Interviewer: A methionine at the very start of the target lies among side chains from both antibody chains. The target is a putative signal transduction protein with CBS domains from Catenulispora, and the binder is an antibody Fv.

Target sequence: MVTVRDVMTEAPKSVLESDNLVHVARVMRDEDVGCVPVVDDTGRLVGMLTDRDLVVEAMAASDDPTLRQAGELMRGDIHSVDADAPVTHVVETMGRQRVRRLPVVAAGKLVGVVGVADLAKNLPTAAVGELMALISKSGHKDKLP

Starting Fv: VH: QVQLQESGPGLVKPSETLSLTCTVSGFSVSSYYLHWVRQAPGKGLEWLGVIDQNGKSDYNTPFTSRLTISVDTSKNQFSLKLSSVTAADTAVYYCARELIGYLDHWGQGTLVTVSS VL: EIVLTQSPDFQSVTPKEKVTITCRASQSVGKRLHWYQQKPDQSPKLLIKHASTLLSGIPSRFSGSGSGTDFTLTINSLEAEDAATYYCQQSESLLFTFGQGTKLEIK

Folding the sequences together gives this model.
């Protein structure tokens, strides 16, 4: 069986808890992503931030983005998958959380990211079909990749 | 209609190889993860192993040296071989298919007795 | 290896009663815990996937709950046809394991 480590994209771009929101926005722009993992100073995954979080939670609150930090804004109820887990954990978690990408951790540290395209290349077609049905059934816009 | 059916000899002599085939209909063996599970008489379920669409297998720890699972896409079948059997290998053997961690369809099971 | 311990091993139950079967995992399995029913001389039948999702065609008197290490299968009002052995199974590990089983009998 294939593990998450076998299919994940390694060395994902992340931000530190202490990075201000301007830096977060620049990482999102430069990496062309709507979502970034937040790590502590040891590389442990501690949260996630989306471009929607920056707009709705910070800009709408009139926060100064040069002063507000990622750790203050991030969502701590993150869903991740372990790198050594069966790849089917990704399908189950993506379907349940209605997301198209998940951070991958090993011993709590961020080591990768896995998306639907990675799964489509490496899973039996029935499992991919079930994932696509789960995402479509629940509305695929509930959370950003 | 999704069906799985185990077939093979019901009696195997000690030290020989137990060989079973699962014939499936209503789906392709290449579209699912495929499993073998056994149940000794009066006992619980014991997971044996799995094979993926690329022929890669994972086996339960006690069986890593004796168990081979293989797939034949052209016949829409997958098979089990368990070498060096003893009386402890007497059980009902089930094939099953997996969808996202759970085994949604099972064969009827076939009893294999290991006896001289 | 993730060990699943079910409780009780046996239960003799009067029809219409509520039945609770537990499954405890030796380490966290998240919600990757599934329940099967096996009637005498039959193959197992999947009842509940991912801790709490009831399969289509399964009577609503069956429900599942739990996360992490402690899980429960509940039969709210037992019917005679529910006499069977029930198994939990985890898919957290590459190596699947089953609980030892819980046999329900009708009094």
């Amino acid at each position: 069986m294939v593990t998450v480590r076998d299919v994940m994209t390694e060395a994902p771009k992340s931000v530190l808890e202490s990075d201000n929101l301007v830096h977060v926005a620049r990482v999102m722009r430069d990496e062309d992503v709507g979502c970034v993992p937040v790590v502590d100073d040891t590389g442990r995954l501690v949260g996630m931030l989306t471009d929607r979080d920056l707009v709705v939670e910070a800009m709408a609150a009139s926060d100064d983005p040069t002063l507000r930090q990622a750790g203050e804004l991030m969502r701590g109820d993150i869903h991740s998958v372990d790198a050594d887990a069966p790849v089917t954990h990704v399908v189950e978690t993506m379907g349940r959380q209605r997301v198209r990408r998940l951070p991958v951790v090993a011993a709590g540290k961020l080591v990768g990211v896995v998306g639907v395209a990675d799964l489509a290349k490496n899973l039996p077609t029935a499992a991919v079909g079930e994932l696509m049905a789960l995402i479509s059934k629940s509305g695929h816009k509930d959370k950003l990749p | 209609q999704v069906q799985l059916q185990e077939s093979g000899p019901g009696l195997v002599k000690p030290s020989e190889t137990l060989s079973l085939t699962c014939t499936v209909s209503g789906f392709s063996v290449s579209s699912y993860y495929l499993h073998w599970v056994r149940q000794a008489p009066g006992k619980g379920l014991e997971w044996l192993g799995v094979i993926d669409q690329n022929g890669k297998s994972d086996y339960n720890t006690p069986f890593t040296s004796r168990l081979t699972i293989s797939v034949d896409t052209s016949k829409n079948q997958f098979s089990l071989k368990l070498s060096s059997v003893t009386a402890a290998d007497t059980a009902v053997y089930y094939c099953a298919r997996e969808l996202i961690g759970y085994l949604d369809h099972w064969g009827q099971g076939t009893l294999v007795t290991v006896s001289s | 290896e993730i060990v699943l311990t079910q409780s009780p091993d046996f239960q003799s139950v009067t029809p219409k009663e509520k039945v609770t079967i537990t499954c405890r995992a030796s380490q966290s399995v998240g919600k990757r815990l599934h329940w099967y029913q096996q009637k005498p001389d039959q193959s197992p039948k999947l009842l509940i996937k991912h801790a709490s999702t009831l399969l289509s065609g399964i009577p609503s008197r069956f429900s599942g709950s739990g996360s992490g290490t402690d899980f429960t299968l509940t039969i709210n009002s037992l019917e005679a046809e529910d006499a069977a052995t029930y198994y939990c199974q985890q898919s957290e590990s590459l190596l699947f394991t089953f609980g030892q089983g819980t046999k329900l009998e009708i009094k």

How do they meet?

Designer: All structures and binding effects here are inferred by computation, not measured. The antibody covers target Met1, the region from Pro86 into the helix carrying His89 and Glu92, and the loop and helix from Asn122 to Glu130. Antibody residues are labelled heavy or light and numbered sequentially along each chain. Each round is compared with the baseline, the best design so far.

Interviewer: What happens with heavy Y33I/D58L and light S91I?

Designer: Together they are predicted to impair binding severely, so the baseline stays. Originally, heavy Tyr33 lies against target Met1, Thr88, Leu123 and Pro124, heavy Asp58 hydrogen-bonds to the target Met1 backbone, and the light Ser91 backbone bonds to target His89. The variant cannot be placed reliably, and no single substitution can be blamed.

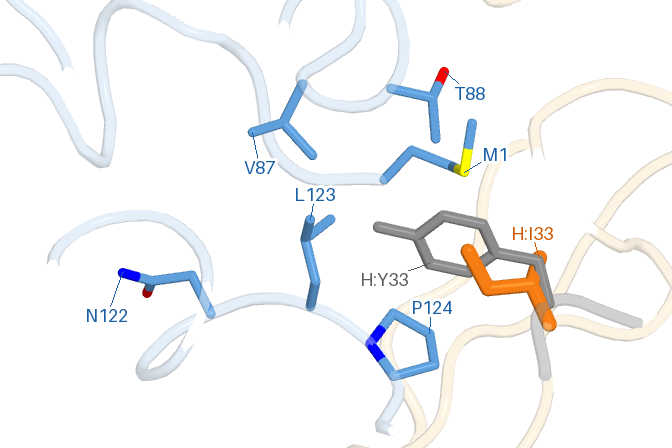
Heavy Y33I, overlaid on the earlier pose, with the old side chain gray, the new one orange, and target residues including Met1, Thr88 and Pro124 blue. Dashes in these pictures mark polar contacts in a single prediction; the description keeps to bonds found in a majority of the models.

Interviewer: And light R32H, in CDR-L1?

Designer: It is predicted to improve binding and becomes the baseline. The arginine forms a salt bridge with target Glu92 and a hydrogen bond to Thr93, but sits near the target's positive Arg96. Histidine gives up both bonds and rests against target His89 and Glu92, while heavy Ile100 gains contact with target Thr88. A compact, mostly neutral ring may keep the packing while easing repulsion.

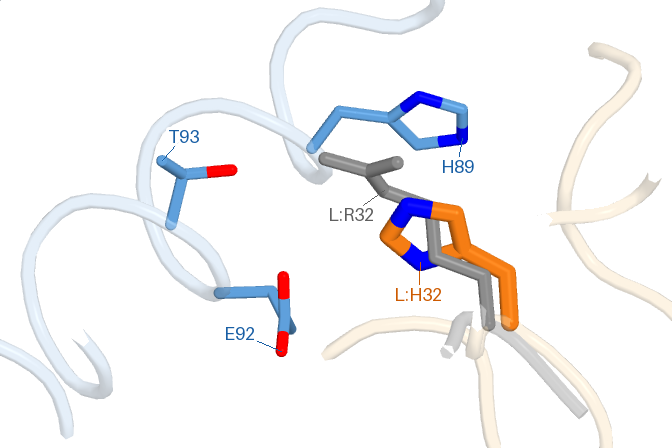
Light R32H beside target His89, Glu92 and Thr93.

Interviewer: What does light E92L do in CDR-L3?

Designer: It brings a large predicted loss and is dropped. Leucine still touches target His89, but the backbone hydrogen bond to that residue disappears. Heavy Tyr33 and Ile100 both lose target Thr88, although heavy Gln53 gains a bond to the target Leu123 backbone. This suggests a shift that spreads across the interface.

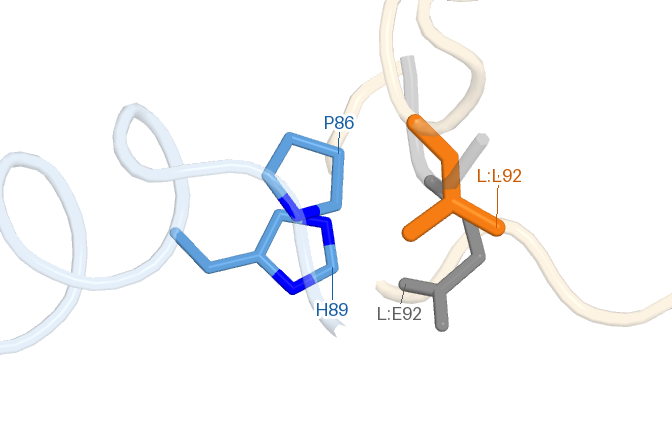
Light E92L with target Pro86 and His89.

Interviewer: How about light K31N, in CDR-L1?

Designer: That is predicted to boost binding, and it is carried forward. Lysine has no consistent partner, whereas asparagine hydrogen-bonds to target Glu92. The short, neutral amide seems well suited to a carboxylate with target Arg96 nearby. The gain comes even though light Glu92 loses its packing against target His89.

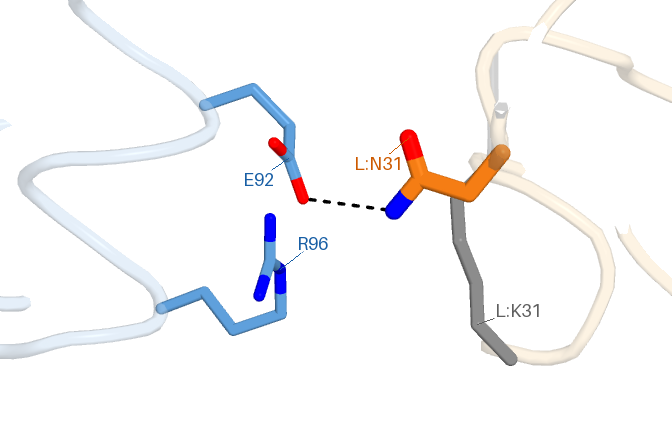
Light K31N near target Glu92 and Arg96.

Interviewer: The next round combines heavy D52F/Q53P with light H32R.

Designer: Predicted binding diminishes sharply, with no dependable bound arrangement, and the baseline holds. Heavy Asp52 only grazes target Met1, so phenylalanine adds bulk at a marginal contact. Proline lacks the amide through which heavy Gln53 bonds to the target Asn122 backbone, and arginine undoes the earlier light-chain substitution. Any of these could contribute.

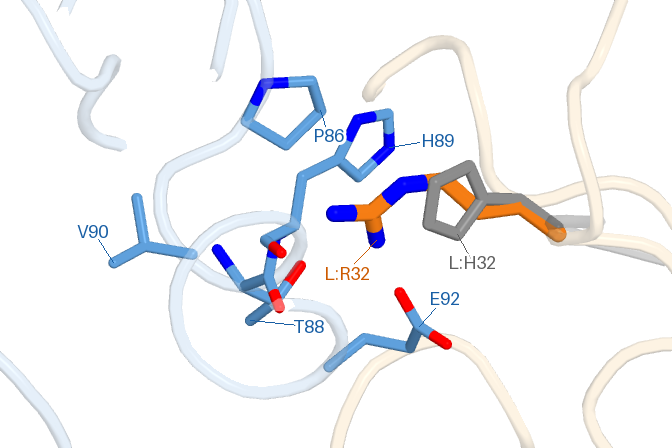
Light H32R, overlaid on the earlier pose, with target Thr88, His89 and Glu92.

Interviewer: What about heavy S31A, in CDR-H1?

Designer: Predicted binding is essentially unchanged, so the baseline keeps serine. Alanine loses the hydrogen bond to target Thr125 but retains the backbone-to-backbone bond with target Ala126. The hydroxyl appears dispensable, perhaps because water is an equally good partner for it.

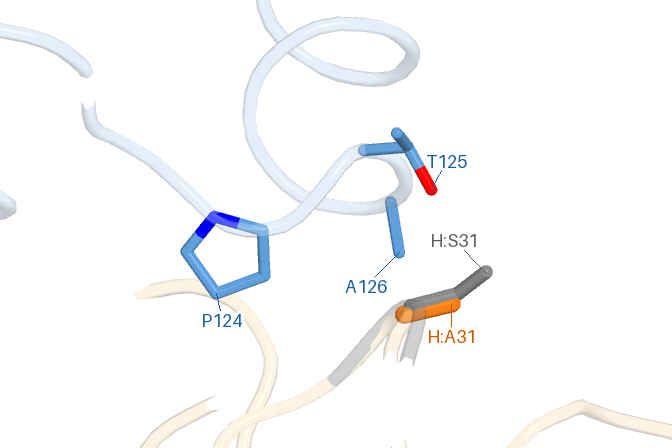
Heavy S31A alongside target Pro124, Thr125 and Ala126.

Interviewer: And heavy I100M with light N31Y/H50R?

Designer: The set is predicted to impair binding greatly and is discarded. In the baseline, heavy Ile100 of CDR-H3 nestles against target Thr88, Val91 and Glu130, while light Asn31 and His50 both engage target Glu92. Three longer side chains might crowd these helices, but without a trustworthy model of the complex that remains a guess.

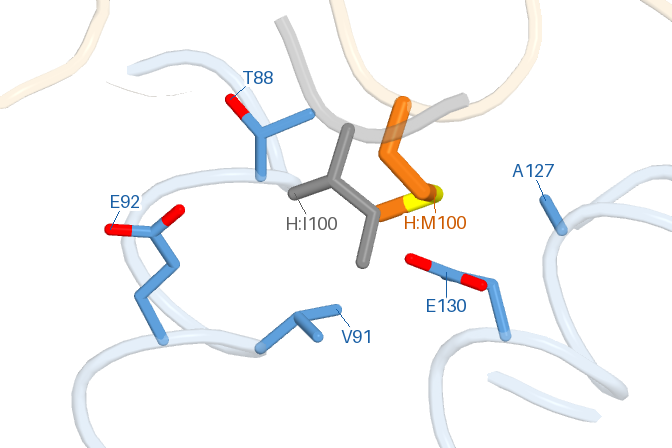
Heavy I100M among target Thr88, Val91, Glu92, Ala127 and Glu130.

Interviewer: How does heavy S31F/Y32V fare with light E92Y?

Designer: There is a large predicted loss, and none of it is kept. Heavy Ser31 and Tyr32 normally hold target Thr125 and Ala126, while light Glu92 only brushes target Pro86 and His89. Moving the aromatic ring one position along CDR-H1 may spoil the fit, but the new contacts are uncertain and the three effects cannot be separated.

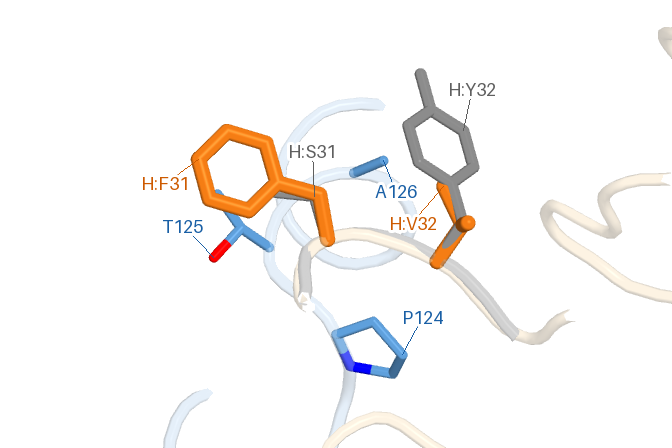
Heavy S31F/Y32V with target Pro124, Thr125 and Ala126.

Interviewer: What comes of light S91Y, in CDR-L3?

Designer: It is predicted to leave binding about level, and the baseline stands. Tyrosine preserves the backbone bond to target His89 and adds packing against Pro86, while heavy Ile100 reaches target Ala127. There is evidently room for a ring, but the extra contacts bring no clear benefit.

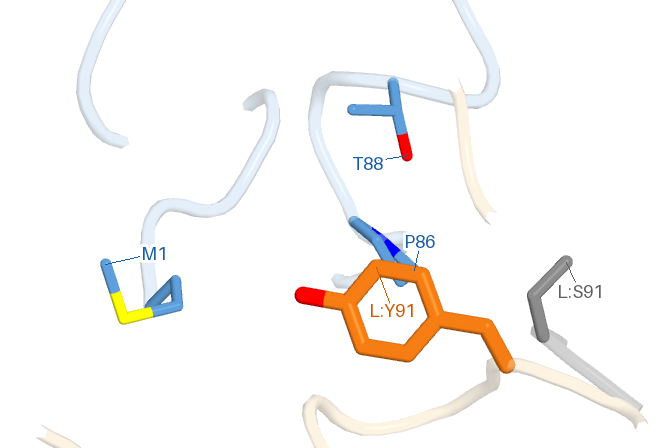
Light S91Y near target Met1, Pro86 and Thr88.

Interviewer: And heavy Q53N, in CDR-H2?

Designer: This substitution is predicted to diminish binding, so glutamine stays. Asparagine still lies against target Pro124 but loses the hydrogen bond to the target Asn122 backbone. Being one methylene shorter, it probably cannot reach. Light Glu92 regains its packing against target His89, without making up the difference.

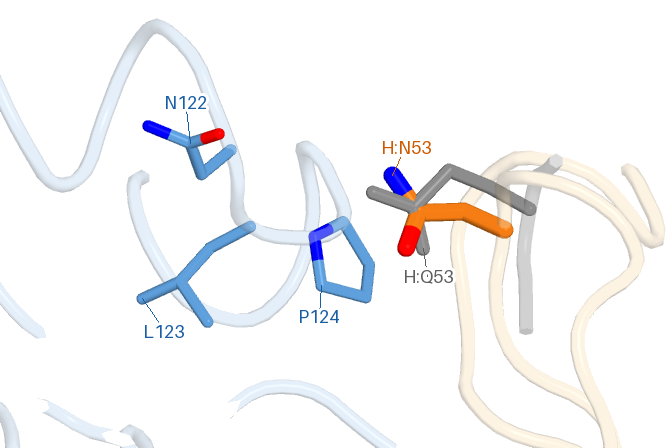
Heavy Q53N beside target Asn122, Leu123 and Pro124.

Interviewer: What about heavy V50T/I100L plus light L94Y?

Designer: They are predicted to impair binding badly and are set aside. Heavy Thr50 still meets target Met1, heavy Leu100 keeps target Val91 and Glu130 but loses Thr88, and light Tyr94 keeps target Met1 but loses Pro86. Poorer shape matching, or a hydroxyl beside the nonpolar methionine, could be responsible, though the round isolates neither.

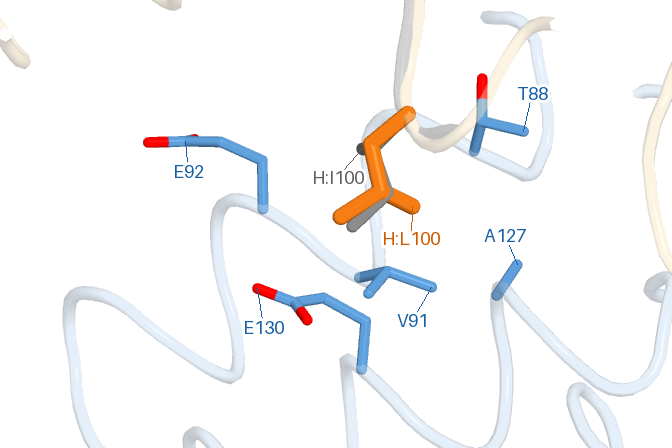
Heavy I100L with target Thr88, Val91 and Glu130.

Interviewer: How does light E92I turn out?

Designer: As a predicted loss, so glutamate remains. In this baseline the glutamate only skims target Pro86 and His89, whereas isoleucine packs against His89 and bonds to it through the backbone. The contacts look richer and do not explain the result.

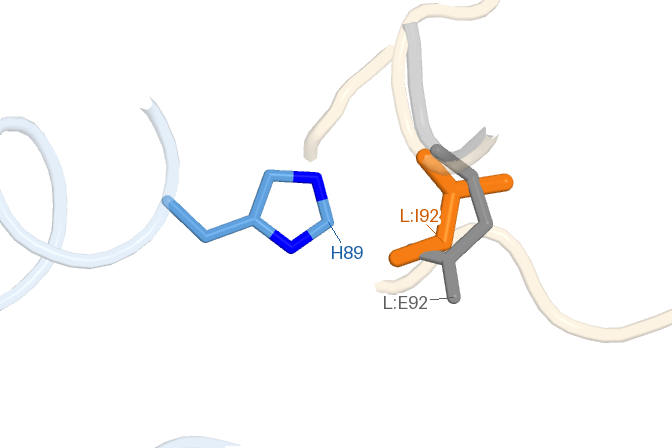
Light E92I next to target His89.

Interviewer: What happens with heavy S31A/D58N and light S91Y?

Designer: The combination is predicted to improve binding, and all three enter the baseline. Heavy Ala31 again keeps only its backbone bond to target Ala126, and light Tyr91 again adds contact with target Pro86. Heavy Asn58, in CDR-H2, stays against target Met1 but loses the aspartate's hydrogen bond. Since the other two substitutions are neutral singly, removing that charge may help. However, heavy D58N never appears alone, so the gain could depend on the combination.

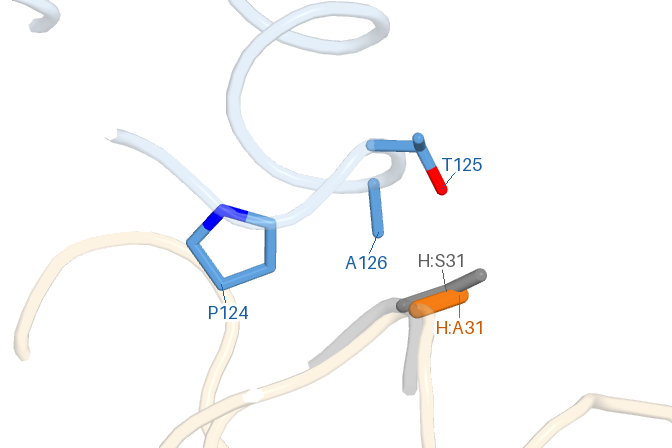
Heavy S31A near target Pro124, Thr125 and Ala126.

Interviewer: And heavy D52P/L99Q/G101D?

Designer: Predicted binding is greatly diminished, with no reliable placement, and the baseline is unchanged. Heavy Leu99 ordinarily rests on target Ala126 and Glu130, while heavy Asp52 and Gly101 scarcely reach target Met1 and Thr88, respectively. Glutamine makes a nonpolar contact residue polar, and adding proline or removing glycine can reshape a loop. Which matters here is unresolved.

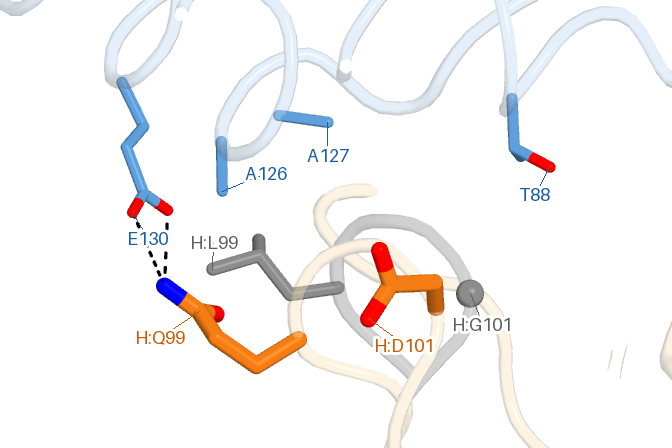
Heavy L99Q/G101D with target Thr88, Ala126, Ala127 and Glu130.

Interviewer: What does heavy Y33T do?

Designer: It causes a large predicted loss on its own, so tyrosine is retained. This CDR-H1 ring spans target Met1, Thr88 and Pro124, linking all three segments of the site. With threonine, no convincing complex emerges. A short, branched side chain probably cannot bridge that space, which also fits the earlier round containing isoleucine here.

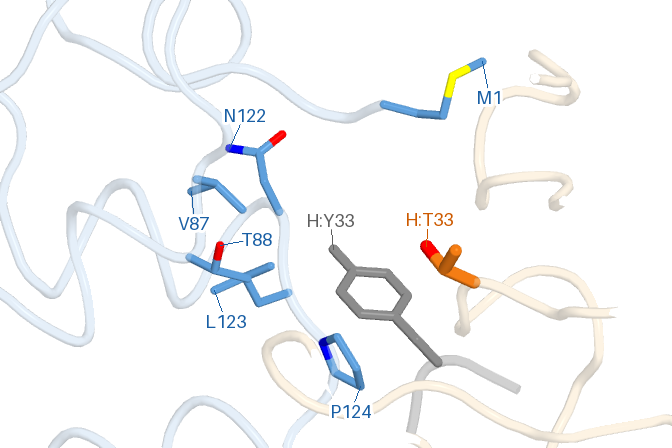
Heavy Y33T, overlaid on the earlier pose, with target Met1, Thr88 and Pro124.

Interviewer: And light H32S?

Designer: It is predicted to impair binding severely, and histidine stays. The ring lies against target His89 and Glu92, whereas serine hardly reaches His89. Light Glu92 gains a hydrogen bond to target His89, but heavy Asn58 loses its packing against target Met1. Removing the original arginine's charge is apparently not enough, as the position also seems to need bulk.

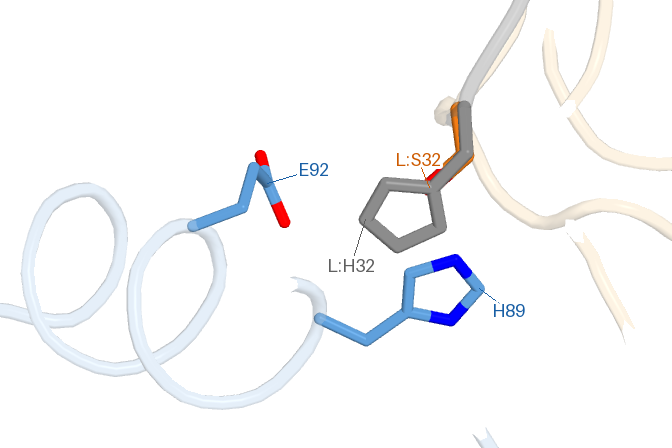
Light H32S beside target His89 and Glu92.

Interviewer: Which design comes out best overall?

Designer: The one carrying heavy S31A/D58N and light K31N/R32H/S91Y. It shows a large predicted gain over the start, with moderate confidence in the modelled interface.

Final Fv: VH: QVQLQESGPGLVKPSETLSLTCTVSGFSVSAYYLHWVRQAPGKGLEWLGVIDQNGKSNYNTPFTSRLTISVDTSKNQFSLKLSSVTAADTAVYYCARELIGYLDHWGQGTLVTVSS VL: EIVLTQSPDFQSVTPKEKVTITCRASQSVGNHLHWYQQKPDQSPKLLIKHASTLLSGIPSRFSGSGSGTDFTLTINSLEAEDAATYYCQQYESLLFTFGQGTKLEIK

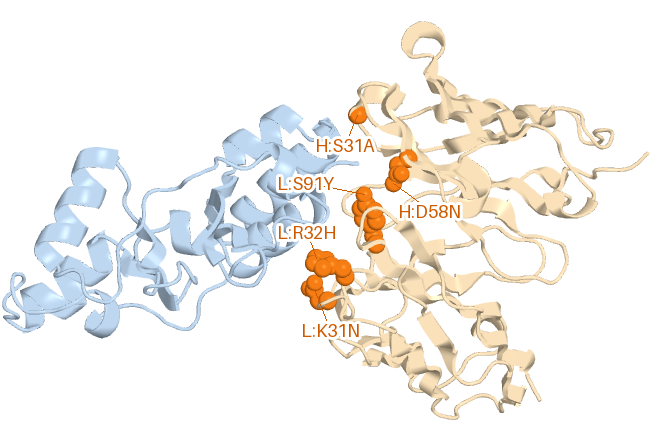
The whole final complex, with the target pale blue, the binder pale orange, and side chains that differ from the start as orange spheres.

Interviewer: So what does this target want from a binder?

Designer: The predictions favor an aromatic ring at heavy 33 to bridge target Met1, Thr88 and Pro124, and glutamine's reach at heavy 53 for the target Asn122 backbone. Facing target His89 and Glu92, they favor a small amide at light 31 and histidine at light 32 over the original long, positive side chains.

The best design also surrounds target Met1 with heavy Val50, heavy Asn58 and light Leu94, and sets nonpolar heavy Leu99 and Ile100 against the helices, though evidence for these comes only from combined substitutions. Heavy 31 tolerates alanine and light 91 tolerates tyrosine, each keeping its backbone hydrogen bond.

The predictions argue against shrinking heavy Tyr33, heavy Gln53 or light His32, and against making light Glu92 hydrophobic, however modest its contacts look.